# Antibody Fv variants against a Pseudomonas RelE/StbE toxin

Target, a RelE/StbE-family mRNA interferase toxin from a Pseudomonas type II toxin-antitoxin system: MFKIQTTEQFRADFRLQLSRGPDLAAFKDVVRHLEKQLPLPPRHCDGQLVGAPGRWCCLVSYDWWLIYQCDIRAGAITLEQTGPHSYLFE

Starting antibody Fv: VH: QVQLVQSGAEVKKPGASVKVSCKGSGYTFTEPYMHWVRQAPGQRLEWIGEIDPEISEAKYNQKFKGRVTLTVDISASTAYMELSSLRSEDTAVYYCARISEENPAFIWGQGTLVTVSS VL: DVVMTQSPLSLPVTPGEPASISCRSSQSIPEYIGWMLLNWYLQKPGQSPQLLIYGASDRASGVPDRFSGSGSGTDFTLKISRVEAEDVGVYYCMQEWESPWTFGQGTKVEIK

Structure prediction before any mutation:
């Protein structure tokens, strides 16, 4: 099982997302896959960020995206940012 | 500033229904979910459910599913909780609440006392 | 359902003395996010609950530093370093990790 870590930016982002009434079941499913190093199901649209080596982006639920870093050597997943598409990419 | 203002106290007979309103102001009503919580005398707080005001999609504590309906009127910035087939055990203060933008905790309405007595 | 169990349920205190309230969850709250999803509220007589602590240990805005929270996993604690008369009321812990969201039974703090 990989260790799950968070950044200060992720924690701030997640507080804001909680105020919107997030789908925590979907978030739990994503984190469970990441901990086990399992491929995310297609509904989560996992993909590497363009121009950002080692960083990945996936869809948690409707208009809720997660940016994370996977460090295979350290056995760790770092949750870096999360939120609506416009919040993250605009 | 954020405010949640609820409708007034109600007295109902067993078997009736009650509909409590909660008007939100000081924020974009459709962004945060509206939650409902109750507290019977001498009992712990109980989470009833939540509604997404933008799409009117609700999720319920299974304890209340089938008797509770959560709705919104976006144009009035108002959420509603309707509880049917009332019993004396439903006597409680009913709160609306929303999650704060600053932290993952509730901002509460003032509460609505619903009394069910024969 | 996650059961939140508070201890004690009644806590008479002398002003100026410390108080400690325990909250135990029936299921572990993950450490990486659980600090955000365990809250403490104070309900004064005739009032709505008011936030004291969020994320197990973070004080809400305007809450005096005599209040502190700690814990992780299944065991959480709220401490009042020196109880004041204005601190009377019922204290609740709450979890937001599993639906339905659940509260502890409450701990009534009163001046003896």
């Amino acid at each position: 099982m990989f260790k799950i870590q968070t950044t200060e930016q992720f924690r701030a982002d997640f507080r804001l997302q909680l105020s919107r009434g997030p789908d925590l079941a979907a978030f739990k499913d994503v984190v469970r896959h990441l901990e086990k190093q399992l491929p995310l199901p297609p509904r989560h649209c996992d993909g590497q960020l363009v121009g950002a080596p080692g960083r990945w982006c996936c869809l948690v639920s409707y208009d809720w995206w997660l940016i994370y870093q996977c460090d295979i050597r350290a056995g760790a997943i770092t949750l870096e940012q999360t939120g609506p598409h416009s919040y993250l990419f605009e | 500033q954020v405010q949640l203002v609820q409708s007034g106290a109600e007295v109902k007979k067993p078997g009736a229904s009650v509909k409590v309103s909660c008007k939100g102001s000081g924020y974009t009503f459709t962004e945060p979910y509206m939650h409902w919580v109750r507290q019977a005398p001498g009992q712990r707080l109980e989470w009833i459910g939540e509604i997404d005001p933008e799409i009117s999609e609700a999720k319920y504590n299974q304890k209340f599913k089938g008797r509770v309906t959560l709705t919104v009127d976006i144009s009035a910035s108002t959420a509603y909780m309707e509880l049917s087939s009332l019993r004396s055990e439903d006597t409680a203060v009913y709160y609306c609440a929303r999650i704060s933008e600053e932290n993952p905790a509730f901002i509460w309405g003032q509460g609505t006392l619903v009394t069910v007595s024969s | 359902d996650v059961v939140m169990t508070q201890s004690p349920l009644s806590l008479p205190v002398t002003p100026g003395e410390p108080a400690s309230i325990s909250c135990r969850s029936s299921q572990s709250i993950p450490e990486y996010i659980g600090w955000m999803l365990l809250n403490w509220y104070l309900q004064k007589p005739g009032q709505s609950p008011q936030l004291l602590i969020y994320g197990a240990s973070d004080r809400a805005s305007g809450v005096p530093d005599r209040f502190s929270g700690s814990g992780s996993g299944t065991d959480f604690t709220l401490k009042i370093s020196r109880v004041e008369a204005e601190d009377v009321g019922v204290y609740y812990c709450m979890q937001e990790w599993e639906s339905p969201w659940t509260f502890g039974q409450g701990t009534k703090v009163e001046i003896k």

Numbering is sequential along each chain, and residues without a heavy-chain or light-chain label belong to the target. Every structure and binding outcome came from prediction, with nothing measured experimentally.

The site was mostly helical, with hydrophobic F14 and L18 among basic R11, R15, R20 and K28. In the starting model, the heavy chain covered the stretch from R15 to loop residue G21. Light-chain CDR-L1 lay against I4, R11, F14, L18 and V31, while light-chain D58 and light-chain E98 formed salt bridges with R15 and K28, respectively. Each design was built from and compared with the template, the best design up to that point.

## CDR-L1 and the heavy-chain loops

Heavy-chain E101->S + light-chain Y32->I was predicted to destabilize the complex. In the template, the glutamate had packed against L16, and the tyrosine against I4 and V31. Smaller side chains may have covered these surfaces less well, but the design could not be placed reliably, so its contacts were unknown.

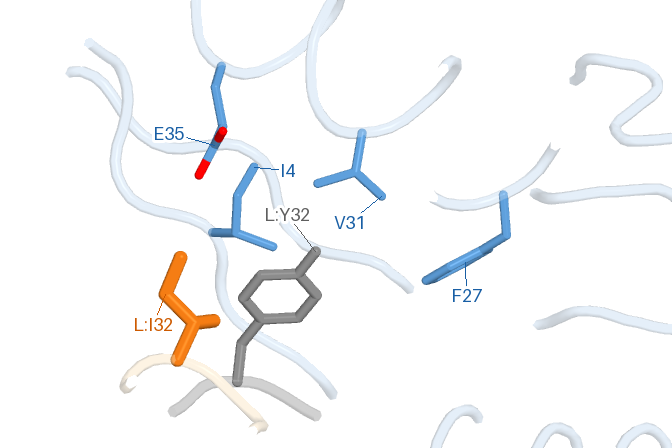
Light-chain Y32->I, overlaid on the template's pose near I4, F27 and V31, with the old side chain gray, the new one orange and target residues blue. These views use one predicted model apiece and draw its polar contacts as dashes; the description keeps to bonds found in a majority of the models.

Heavy-chain P32->H + light-chain I33->L was predicted to stabilize the complex greatly and became the template. The proline had only grazed S19 and R20, whereas histidine hydrogen-bonded to the S19 backbone. The isoleucine had packed against F14 alone, whereas leucine reached a hydrophobic cluster of F10, F14, F27 and L79.

The pose also shifted. Heavy-chain Y33 gained a backbone-to-backbone hydrogen bond with R20 and contact with P22, and heavy-chain H35 bonded to the G21 backbone, while CDR-L1 contacts with I4, R11 and V31 were lost. Both hydrophobic burial and hydrogen bonding plausibly helped, and neither edit could be credited alone.

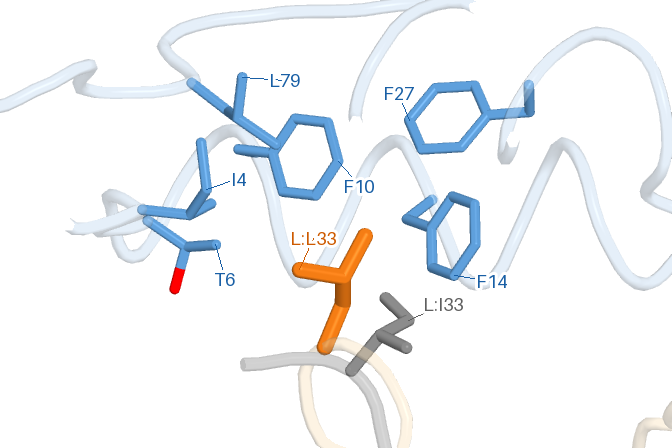
Light-chain I33->L beside F10, F14, F27 and L79.

Strong destabilization was predicted for heavy-chain E31->K + light-chain W35->V. The Fv took a different pose, in which lysine lay against Y62, replacing the glutamate's backbone hydrogen bond to R20. Valine kept the tryptophan's contacts with F14 and L18 but not R15. A positive charge near R20 may have been unfavorable, although this design could not separate the two edits.

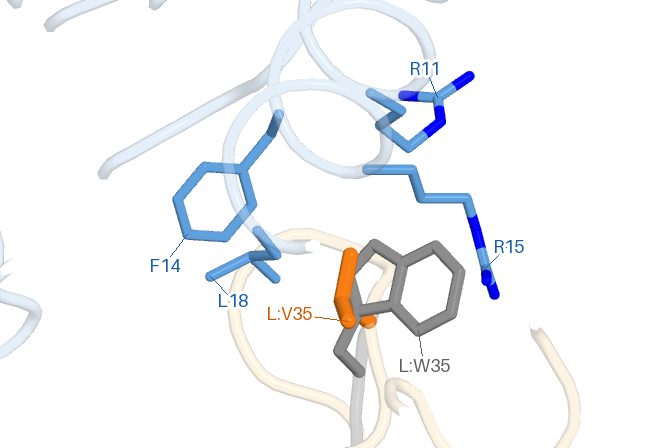
Light-chain W35->V with R11, F14, R15 and L18.

## The surface from R15 to K28

Heavy-chain H32->Y + light-chain E98->D was predicted to destabilize the complex severely. Tyrosine rested against S19 and R20 without the histidine's hydrogen bond, and aspartate, one methylene shorter than glutamate, apparently could not sustain the salt bridge to K28. Heavy-chain H35 and heavy-chain I99 also lost their contacts with G21.

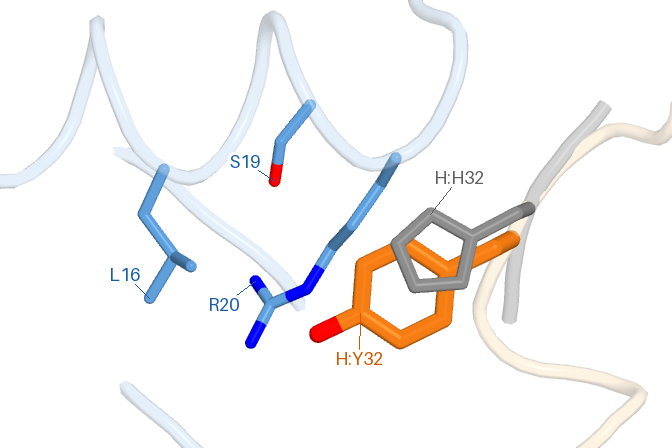
Heavy-chain H32->Y near L16, S19 and R20.

With light-chain W101->L, the predicted complex was less stable. Tryptophan had brushed G21, P22 and D23, while leucine made no consistent contact, and heavy-chain K59 came to rest against D23. The loss of such faint contacts did not readily explain the outcome.

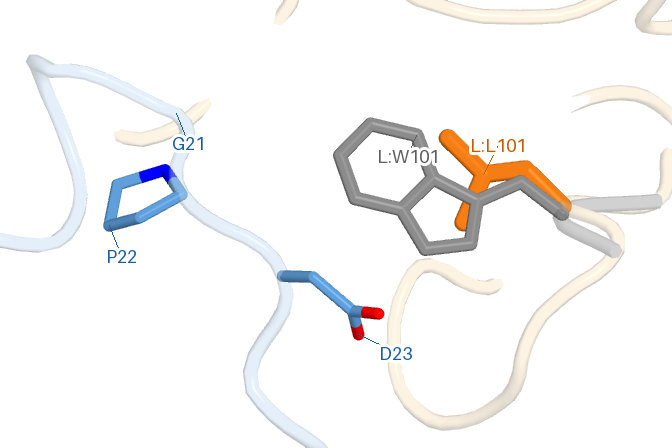
Light-chain W101->L next to G21, P22 and D23.

Heavy-chain P104->L was predicted to stabilize the complex and was carried forward. Proline had packed against L18 only, whereas leucine spanned R15, L18 and S19, and heavy-chain E101 gained a backbone hydrogen bond to R15. The longer nonpolar side chain probably covered more of the helix face, including the aliphatic part of the arginine.

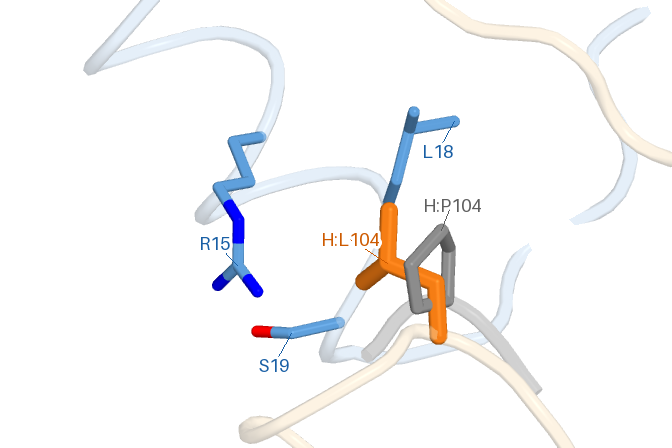
Heavy-chain P104->L alongside R15, L18 and S19.

Combining heavy-chain I99->M + heavy-chain L104->T destabilized the modelled complex. Methionine preserved the isoleucine's packing against S19 and G21. Threonine retained L18 and S19 but lost R15, and light-chain S99 parted from D23. Reduced coverage of the helix by a shorter, more polar residue was one possible cause, though the methionine could also have contributed.

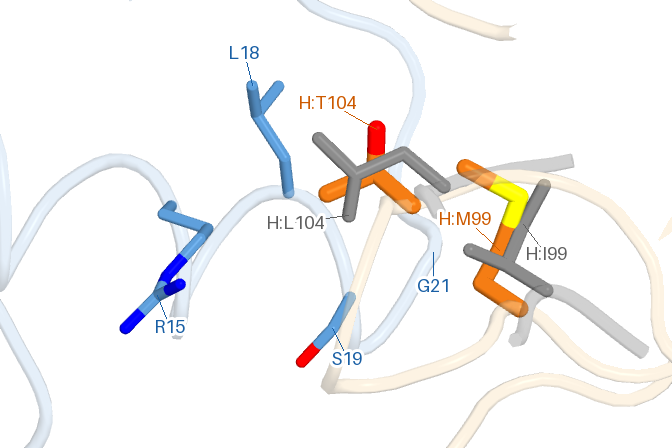
Heavy-chain I99->M + heavy-chain L104->T with R15, L18, S19 and G21.

Heavy-chain H35->Q + light-chain W97->I brought a large predicted loss of stability. Glutamine only skimmed G21, where histidine had made a hydrogen bond. Tryptophan had packed against K28 and made a backbone hydrogen bond to it, but isoleucine scarcely reached L24 or K28. Packing by other residues was lost at G21 and L18 and gained at S19. Either weakened region could have been responsible.

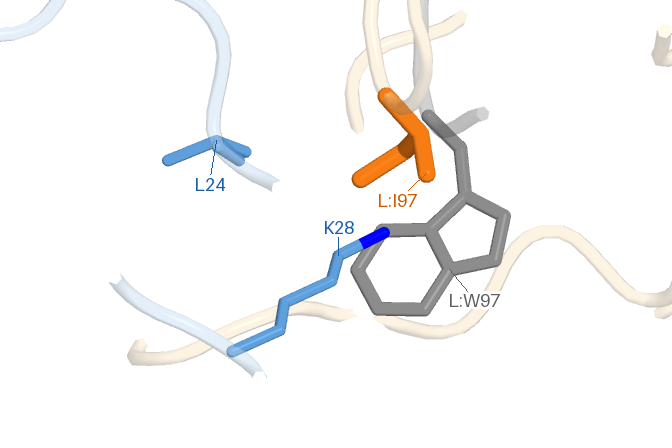
Light-chain W97->I beside L24 and K28.

Light-chain W97->D + light-chain E98->Q was predicted to destabilize the complex sharply. The salt bridge to K28 moved to the new aspartate, while glutamine found no lasting partner. The tryptophan's packing and backbone hydrogen bond disappeared, as did heavy-chain packing against R15 and Y62. Pairing the charge of K28 therefore seemed insufficient by itself.

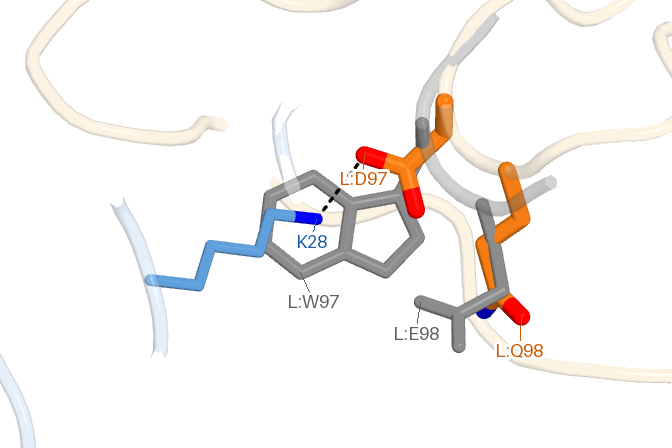
Light-chain W97->D + light-chain E98->Q around K28.

## The neighborhoods of R15 and G21

Heavy-chain E102->K left predicted stability about the same, and the template was retained. Both residues made a backbone hydrogen bond to R15, which may explain why charge reversal was tolerated. Heavy-chain E54 lost contact with Y62 at no evident cost.

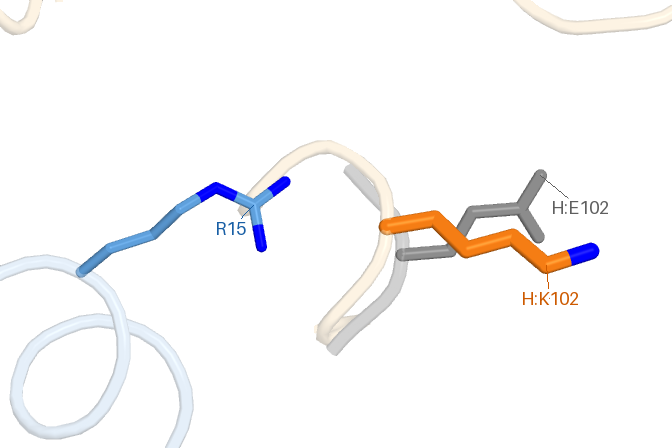
Heavy-chain E102->K near R15.

No appreciable change was predicted for heavy-chain N103->W, which was not adopted. Like asparagine, tryptophan made only glancing contact with R15, so its large ring apparently buried little additional target surface.

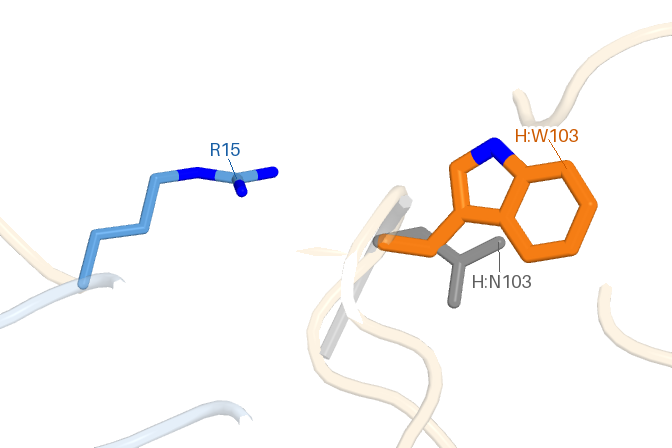
Heavy-chain N103->W next to R15.

Light-chain W101->F was predicted to be roughly neutral and was not kept. Phenylalanine lacked the tryptophan's faint contacts with G21 and P22, and heavy-chain H35 and heavy-chain I99 disengaged from G21. Since leucine had been destabilizing here, a ring might have mattered for packing within the Fv.

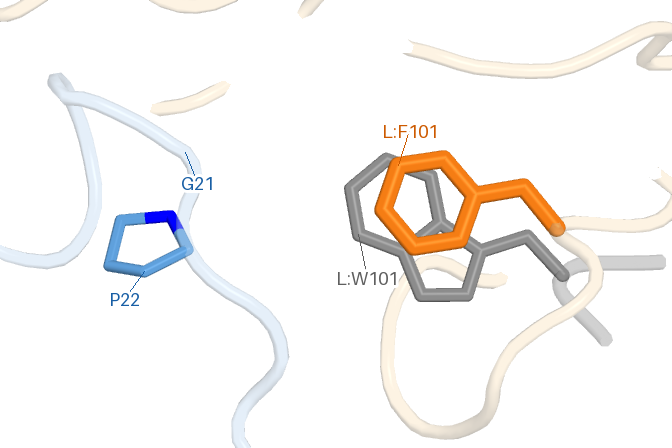
Light-chain W101->F with G21 and P22.

On its own, light-chain W35->V was predicted to stabilize the complex, and it entered the template. Valine kept F14 and L18 while giving up R15. Light-chain W97 gained contact with L24, and heavy-chain E101 lost its hydrogen bond to R15. The compact hydrophobic residue may have let the light chain settle more comfortably. This pointed to heavy-chain E31->K as the likelier liability in the earlier pairing, although the template had since changed.

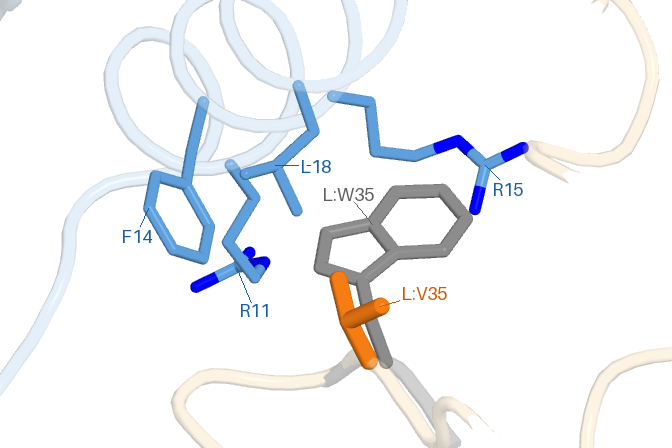
Light-chain W35->V beside R11, F14, R15 and L18.

## The hydrophobic cluster and the surrounding rim

Predicted stability was essentially unchanged by heavy-chain E31->D, so the template stood. Aspartate made a backbone hydrogen bond to R20, which glutamate had only grazed in this template. The bond brought no clear benefit, but unlike the earlier lysine, this edit preserved a negative charge near the arginine.

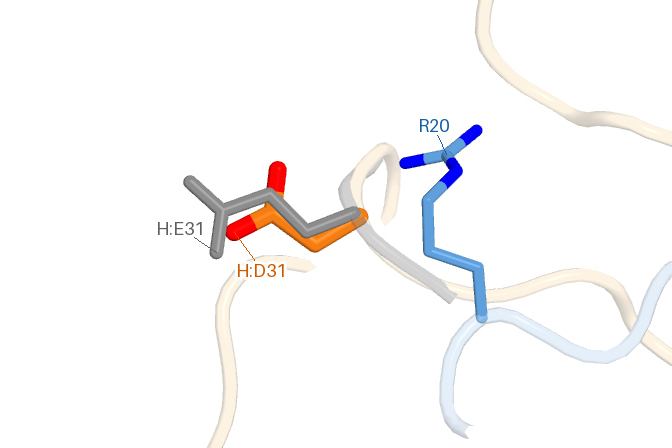
Heavy-chain E31->D near R20.

Heavy-chain S100->K + light-chain L33->N was predicted to destabilize the complex. Lysine lost the serine's marginal contact with S19. Asparagine still met F10 and F14 but no longer F27 or L79, and light-chain Y32 left K28. A polar amide probably suited the hydrophobic cluster poorly, though its effect was not isolated.

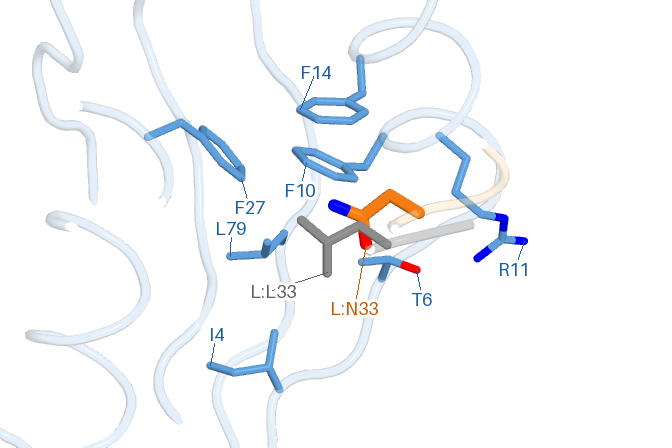
Light-chain L33->N with F10, F14, F27 and L79.

Light-chain W97->Y neither stabilized nor destabilized the modelled complex appreciably and was not carried forward. Tyrosine preserved the packing and backbone hydrogen bond at K28. It lost L24, which light-chain Y32 picked up in exchange for F27. Either aromatic ring seemed able to support the lysine's aliphatic stem.

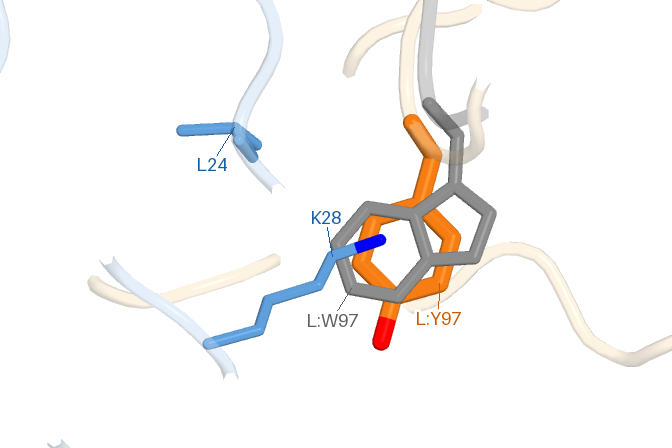
Light-chain W97->Y alongside L24 and K28.

Heavy-chain E102->Y had little predicted effect and left the template in place. Old and new residues both made minimal contact with R15, consistent with a peripheral position that had also tolerated lysine.

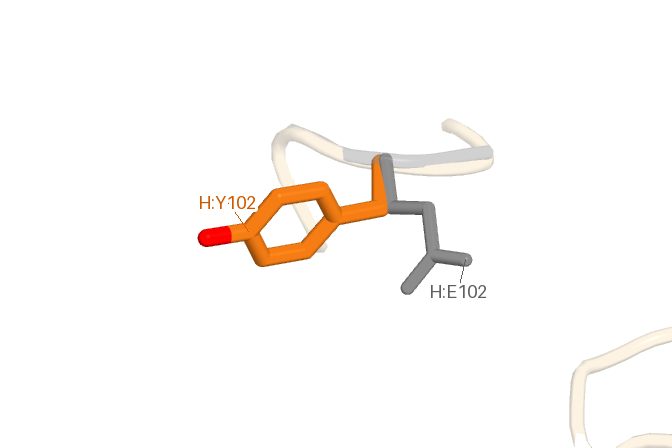
Heavy-chain E102->Y, with no target residue close enough to be drawn.

For heavy-chain N103->Q + light-chain W101->H, predicted stability was about level with the template, which was retained. Glutamine grazed R15 as asparagine had. Histidine lost the tryptophan's slight contacts with G21, P22 and D23, and other contacts with that loop lapsed, including the hydrogen bond from heavy-chain H35. Tolerance of histidine again fitted a preference for a ring at light-chain position 101.

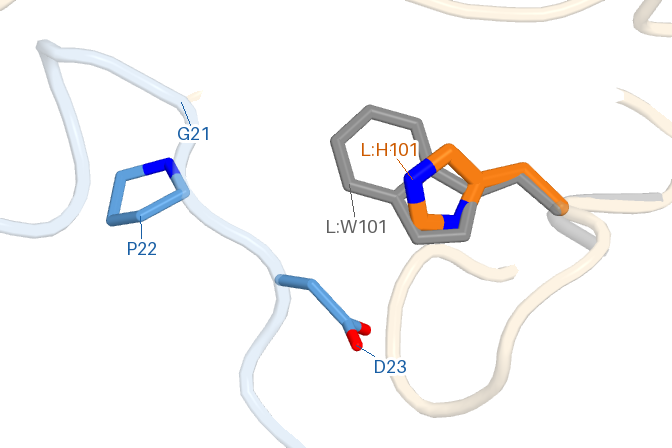
Light-chain W101->H near G21, P22 and D23.

## The complete interface

The best design carried heavy-chain P32->H + heavy-chain P104->L + light-chain I33->L + light-chain W35->V. Its interface was modelled with confidence, and its complex was predicted to be far more stable than the starting one.

Final sequence: VH: QVQLVQSGAEVKKPGASVKVSCKGSGYTFTEHYMHWVRQAPGQRLEWIGEIDPEISEAKYNQKFKGRVTLTVDISASTAYMELSSLRSEDTAVYYCARISEENLAFIWGQGTLVTVSS VL: DVVMTQSPLSLPVTPGEPASISCRSSQSIPEYLGVMLLNWYLQKPGQSPQLLIYGASDRASGVPDRFSGSGSGTDFTLKISRVEAEDVGVYYCMQEWESPWTFGQGTKVEIK

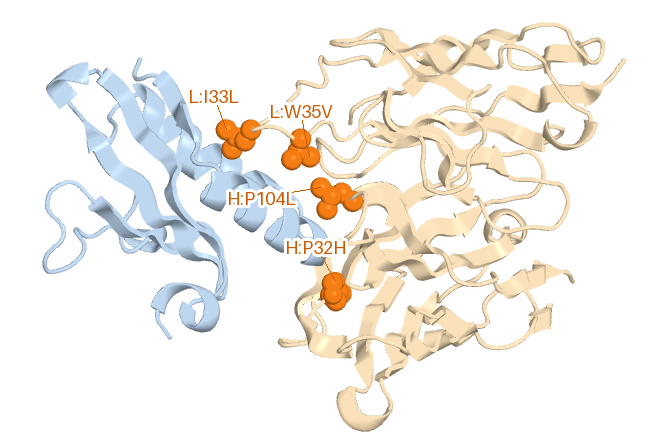
The whole final complex, with the target pale blue, the Fv pale orange and side chains that differ from the start as orange spheres.

The predictions favored aliphatic side chains over the target's hydrophobic surface: light-chain L33 against F10, F14, F27 and L79, compact light-chain V35 against F14 and L18, and heavy-chain L104 across R15, L18 and S19. The favored design also hydrogen-bonded to the backbone from S19 to G21 through heavy-chain residues H32, Y33 and H35, although the last of these bonds could lapse without penalty. At K28, the predictions favored an aromatic residue at light-chain position 97 together with light-chain E98. Of these choices, only the leucine at heavy-chain position 104 and the valine at light-chain position 35 showed a predicted benefit in isolation.

Heavy-chain positions 102 and 103 accepted varied side chains, and light-chain position 101 accepted rings but not leucine. On the less certain evidence of paired edits, the predictions argued against lysine at heavy-chain position 31, small polar replacements for the two interface leucines, and any edit that gave up the S19 hydrogen bond or the combination of aromatic packing and a salt bridge at K28.